Scientist: The target is a Pseudomonadota protein containing a peptidase C-terminal archaeal/bacterial domain.

Target sequence: MIKSLTVSMAMLALVAPALAQDGIRIVAVQFARGASSAAMKGSIKGDEAVDYTVRVRAGQTLTVRLTTGNRSGYFNVTAPGADVAIFNGSISGKRFSVTIPSTGTYVVRVYLMRNAARRNDTANYTLNVAIL

Starting minibinder: VPKEIIIDLSKVFDGKPVEFKYKDPKTQDLTVIFSNGKKLIIDGEKGIVTVDGKIIKIDPDKYQLKLEGDKLVYKLID

Co-folded model of the target and the binder:
């Protein structure tokens, strides 16, 4: 009887110490067996951010949606190895849906926009990530 | 003060916007590269838009940038 258990956690565990120093926490997106989407609740305050990592293959459609009561809560999406974002939520909105051209680990960063971060606002949110 | 300030990217240069580069997630830094090689550069922290060496100042504490089609739309923050 062969049962595959969940996603390997080795990569996630290796980055935990760096999270504490930057105020940026790293969370690997995990899908339940058979699921193509995940919903993650979180809270950020001030200059805090959370990086959600998600492995995507070329040709898959990555969909990301942020729901929050704080209007200044946004997310950006960065392609593997890139030093610029392919999506800036503060400019383009709170939904992203793109057919991915390059296989790799994509980073979804949840953050507060400039003025809200400087006021030390809190954003409670739900991040929805789907790969289709 | 106006509720919206619009920069129409289709009318800025004799070229079309071909690339958008986003840098800082907490500020609205943006570089738009046009087909003729010219650039529109936004320093989101200082609220400075540079268009072919000319400078436009838009208060980043009062306006939030949105991209709507080929238009950069600065919307007054409530």

Every structure and binding outcome here is a prediction, with no measured affinity behind it.

The first trial is Q28K+L65A. The binder's Gln28 hydrogen-bonds to the target's Ser90 and rests against Ile91 and Met113, while the binder's Leu65 also touches Ile91. What happens?

Colleague: This is expected to be a much weaker binder, with no reliable pose. Both mutations may disturb the fit around the target's Ile91.

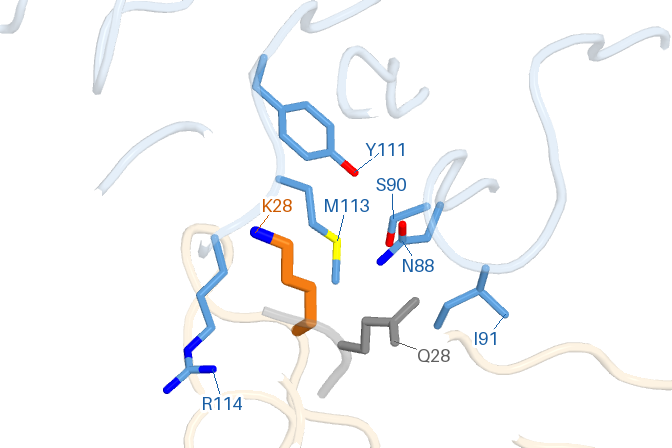
Q28K near the target's Ser90, Ile91 and Met113, laid onto the parent's pose, with the old side chain gray, the new orange and target residues blue. Dashes in these pictures mark polar contacts in a single prediction; a bond that most other predictions lack is treated as absent in the text.

Scientist: What about P25L+K66A+D78N? Pro25 contacts the target's Tyr111, Lys66 hydrogen-bonds to the backbone of its Ser90, and Asp78 has no consistent partner.

Colleague: Predicted binding is far weaker, and the placement is uncertain. Alanine cannot make lysine's side-chain bond, but the mutations can't be judged separately.

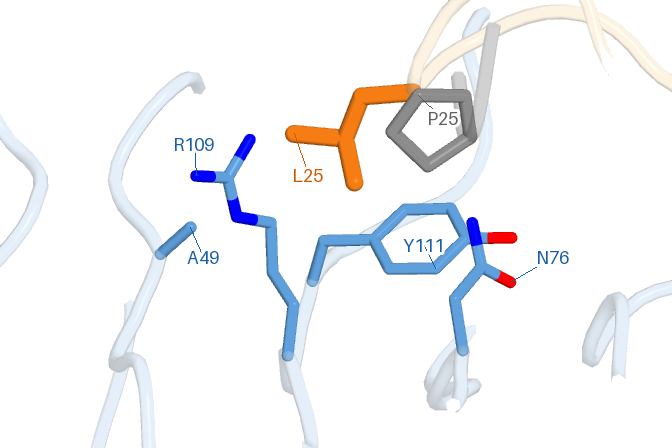
P25L beside the target's Asn76, Arg109 and Tyr111.

Scientist: And K23R+Q28H+K66E? Lys23 only grazes the target's Val84, while Gln28 and Lys66 both bond to its Ser90.

Colleague: Expect a weaker binder, again without a dependable pose. Glutamate cannot donate a hydrogen bond to a backbone carbonyl as lysine can, which may contribute.

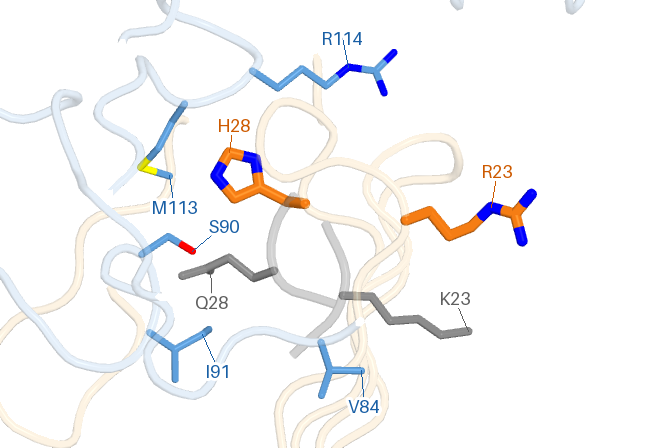
Q28H and K23R with the target's Val84, Ser90, Ile91 and Met113.

Scientist: P25S+K26R+T27S changes one loop. Pro25 lies against the target's Tyr111, Lys26 forms a salt bridge with its Asp47, and Thr27 brushes its Asn88.

Colleague: That is expected to be a much stronger binder, and it becomes the parent sequence. Ser25 makes backbone hydrogen bonds with the target's Asn76 and Asn88. Arg26 bonds to the target backbone at Asp47, Leu112 and Arg114, and nestles against Tyr111, Met113 and Ala117. Ser27 makes little contact. Replacing proline frees a backbone NH, and arginine offers more donors than lysine, so both plausibly help.

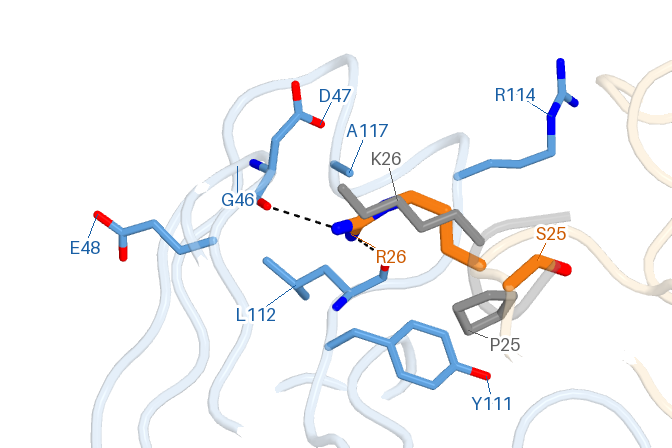
K26R and P25S near the target's Asp47, Tyr111, Leu112 and Arg114.

Scientist: How does R26E+K66Y fare? Arg26 holds the target's Asp47 and Leu112, and Lys66 now hydrogen-bonds to its Tyr74.

Colleague: A far weaker binder is predicted, with no trustworthy pose. Glu26 would probably be repelled by the target's Asp47, though Tyr66 could also cost something.

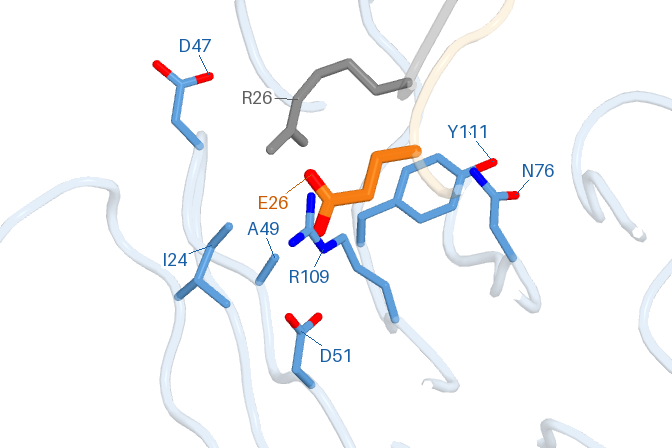
R26E laid onto the parent's pose, near the target's Asp47, Arg109 and Tyr111.

Scientist: Next is E45A+L67F. Glu45, in a loop, pairs with the target's Arg114 and Arg118. Leu67, on a strand, bonds backbone to backbone with its Ile91.

Colleague: The expectation is much weaker binding, and no clear pose emerges. Alanine gives up the charge facing those arginines, and phenylalanine's bulk may unsettle the strand.

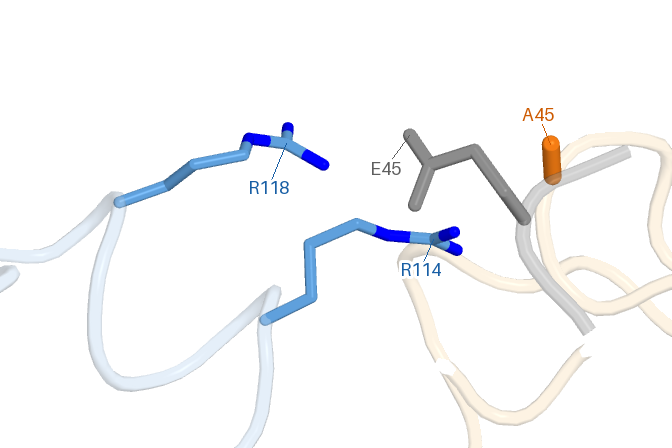
E45A with the target's Arg114 and Arg118.

Scientist: What about D24Y+E45D? Asp24 hydrogen-bonds to the target's Asn76 and Thr78 and pairs with Arg109. Glu45 again starts with its arginine salt bridges.

Colleague: This one is expected to bind more strongly and is the new parent sequence. Tyr24 lies against the target's Thr78, Ala85 and Arg109, hydrogen-bonding to Arg109 and, through a backbone bond, Asn76. Asp45 keeps only Arg114. The binder's Arg26 gains a salt bridge to Asp47 but loses its backbone bond to Arg114. The ring's broader coverage may explain the gain, though it isn't isolated.

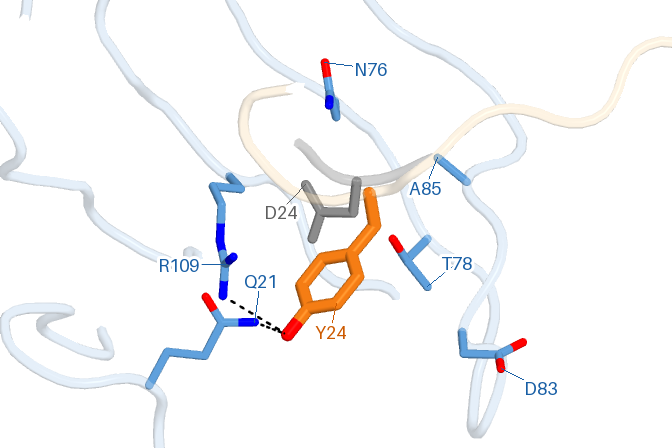
D24Y with the target's Asn76, Thr78, Ala85 and Arg109.

Scientist: Then comes D45E+L65Y. Asp45 pairs with the target's Arg114, and Leu65 sits against its Ile91.

Colleague: It should be a much weaker binder, according to the prediction, and its pose is unresolved. Earlier parents carried Glu45, so the larger Tyr65 is the likelier cause.

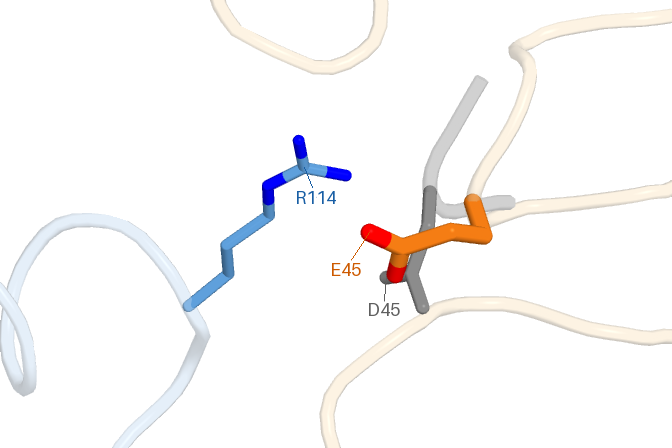
D45E beside the target's Arg114.

Scientist: And Y24N+S25P+R26K? Tyr24 covers the target's Thr78 and Arg109, Ser25 bonds to its Asn76, and Arg26 engages its Asp47 and Leu112.

Colleague: Binding is predicted to be much weaker. Asn24 only skims the target, although Pro25 retains a backbone bond with Asn76. Lys26 still reaches the backbone of the target's Asp47 but loses the salt bridge and the Leu112 bond. The smaller side chains seem to anchor this loop less well.

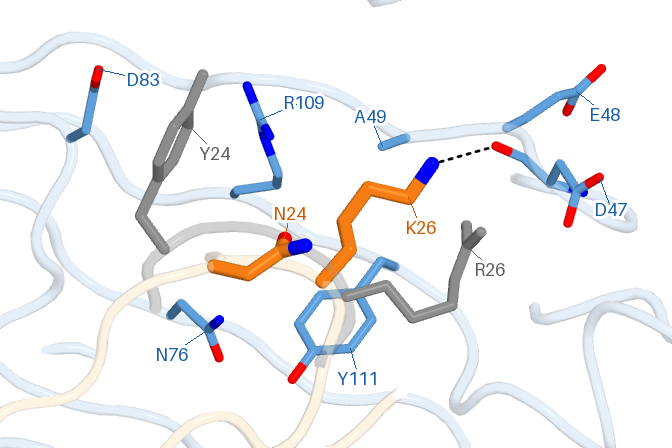
R26K and Y24N near the target's Asp47, Asn76, Arg109 and Tyr111.

Scientist: What does S27P+Q64R+K66R do? Ser27 has a backbone bond with the target's Asn88. Gln64 and Lys66 each bond to its Tyr74 and Ser90.

Colleague: It gives a far weaker predicted binder, with no convincing placement. Proline restricts the loop's backbone, and the arginines may fit poorly around the target's Tyr74.

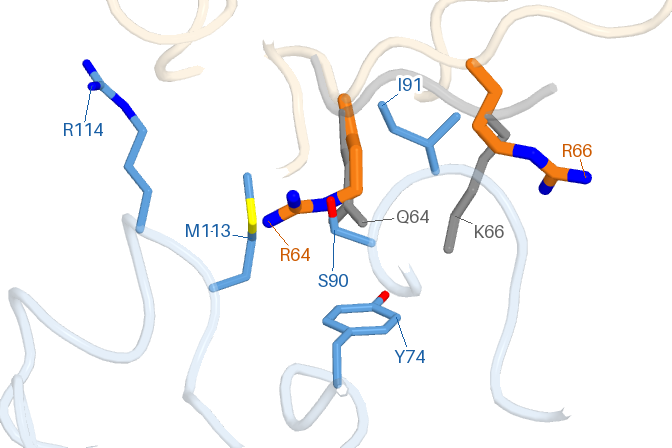
K66R and Q64R laid onto the parent's pose, near the target's Tyr74 and Ser90.

Scientist: And Q64R+L67R? Gln64 bridges the target's Tyr74 and Ser90, and Leu67 pairs with the backbone of its Ile91.

Colleague: Here too a much weaker binder is expected. Arg67 keeps the backbone pairing, but Arg64 loses both hydrogen bonds and just leans on the target's Met113. The binder's Arg26 also loses its salt bridge. Glutamine's shorter, neutral amide probably suits this site better.

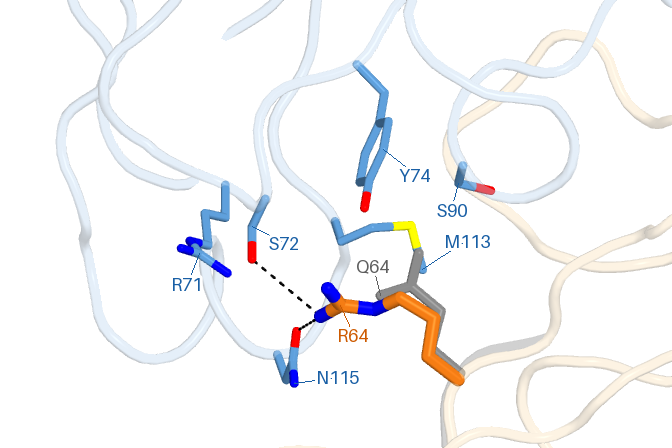
Q64R with the target's Tyr74, Ser90 and Met113.

Scientist: Take Y24D+L65Y. Tyr24 rests on the target's Thr78, Ala85 and Arg109, and Leu65 on its Ile91.

Colleague: Predicted binding falls sharply, leaving no reliable pose. Aspartate gives up the ring's packing, but earlier parents managed with it, so Tyr65 is again suspect.

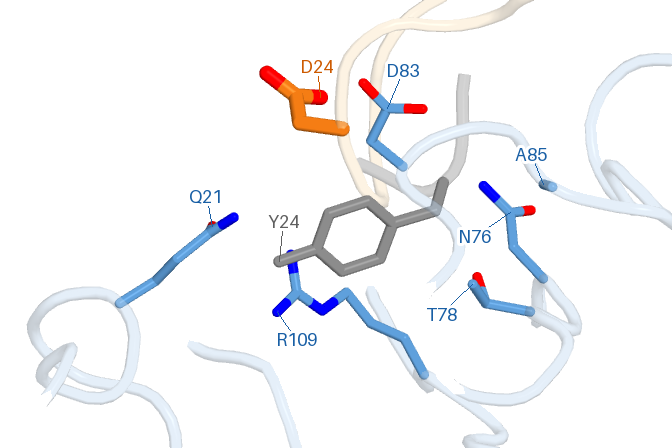
Y24D laid onto the parent's pose, near the target's Thr78, Ala85 and Arg109.

Scientist: How about L65Y+L67K? Both leucines meet the target's Ile91, Leu65 by packing and Leu67 through its backbone.

Colleague: The pair is expected to make a much weaker binder, and the pose is uncertain. Either could disturb the strand, although tyrosine is the recurring feature.

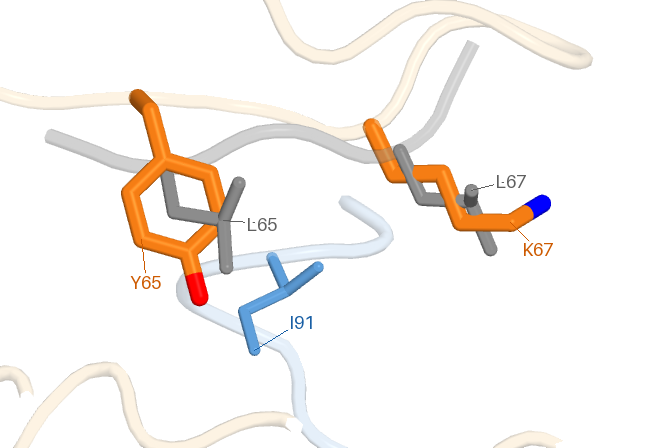
L65Y and L67K beside the target's Ile91.

Scientist: D45E+L65Y+L67K changes those same leucines, plus Asp45, the partner of the target's Arg114.

Colleague: The prediction is still much weaker than the parent sequence. Glu45 reaches the target's Arg114 and Arg118, and Tyr65 and Lys67 keep their Ile91 contacts. However, the binder's Lys23 and Tyr24 lose backbone bonds to Asn76, and its Gln28 loses a bond to Ser90. That suggests a shifted fit across the interface.

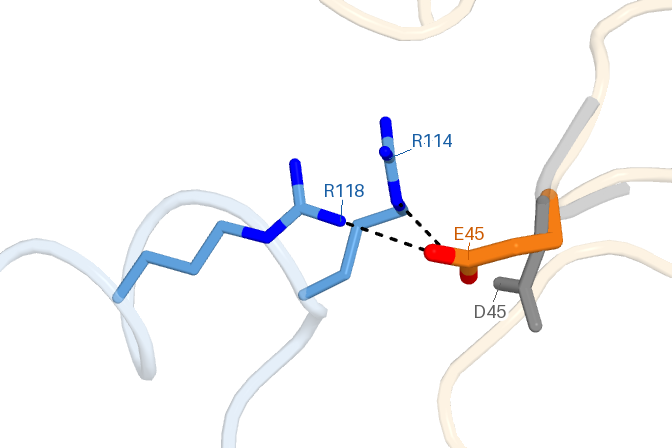
D45E with the target's Arg114 and Arg118.

Scientist: And D45E+L67K? Asp45 starts on the target's Arg114, and Leu67 on the backbone of its Ile91.

Colleague: This is expected to be a stronger binder, and it takes over as the parent sequence. Glu45 and Lys67 preserve those contacts, while the binder's Lys66 loses its Ser90 bond, so the contacts don't explain the gain. Only position 65 differs from the previous trial, which pins that predicted loss on L65Y. Tyrosine is probably too bulky there.

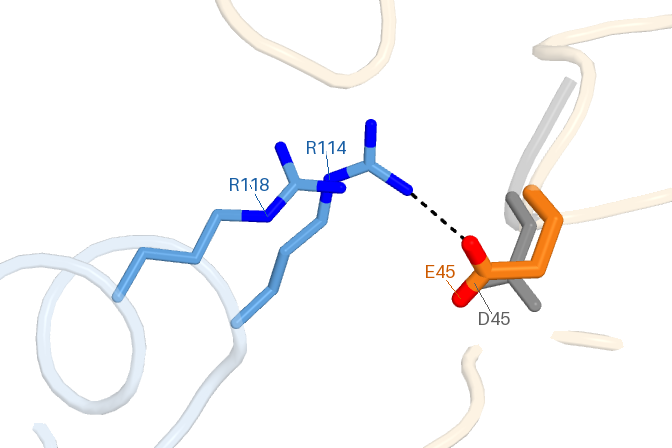
D45E shown against the target's Arg114 and Arg118.

Scientist: What about S25P+R26F+E45G? Ser25 bonds to the target's Asn76, Arg26 to its Asp47 and Leu112, and Glu45 pairs with its Arg114.

Colleague: A much weaker binder is expected, without a dependable pose. Removing both charged partners while stiffening the loop could account for it.

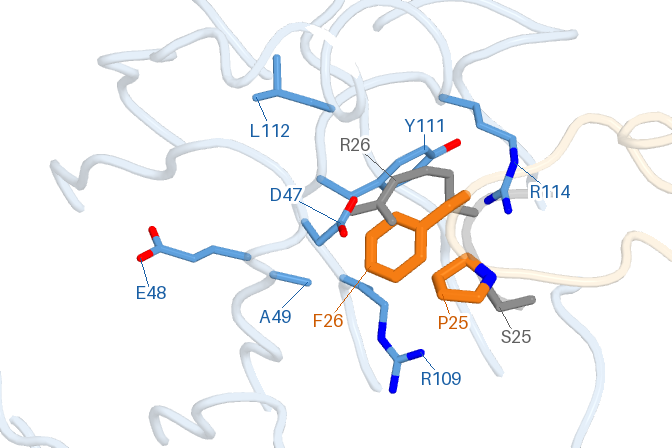
R26F and S25P near the target's Asp47, Tyr111, Leu112 and Arg114.

Scientist: Which design comes out best overall?

Colleague: The one carrying D24Y+P25S+K26R+T27S+L67K, with position 45 back at its original glutamate. It is expected to be a much stronger binder than the start, and its interface is confidently predicted.

Final sequence: VPKEIIIDLSKVFDGKPVEFKYKYSRSQDLTVIFSNGKKLIIDGEKGIVTVDGKIIKIDPDKYQLKKEGDKLVYKLID

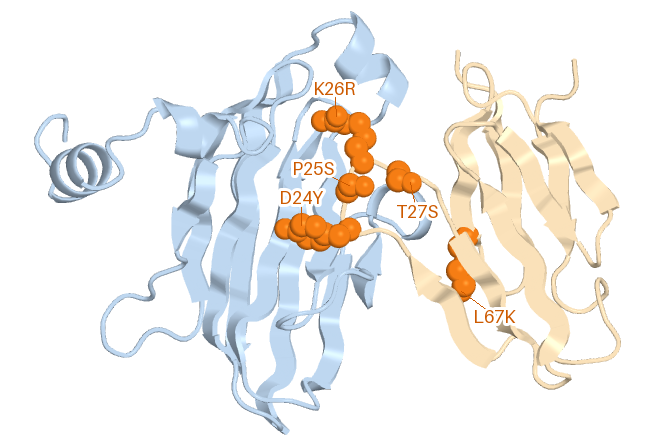
The final complex, with the target pale blue, the binder pale orange and side chains that differ from the start as orange spheres.

Scientist: So what does this target want from a binder?

Colleague: The predictions favor a loop at binder positions 23 to 27 that makes backbone bonds with the target's Asn76 and Asn88, with serines at 25 and 27. They favor tyrosine at 24, against the target's Thr78, Val107 and Arg109, and arginine at 26, reaching its Asp47 and Leu112. Acidic side chains at binder positions 45 and 61 complement the target's Arg114 and Arg118.

Around the target's Tyr74, Ser90 and Ile91, the favored binder keeps Gln28, Gln64 and Lys66 for hydrogen bonds and Leu65 for packing. Its Tyr22 and Lys67 pair with the target backbone at Ala85 and Ile91, respectively.

The clearest thing to avoid is tyrosine at 65. The predictions also disfavor replacing Arg26, Gln28, Gln64 or Lys66, removing the charge at 45, and putting proline at 25 or 27, though those mutations only appear in combination with others.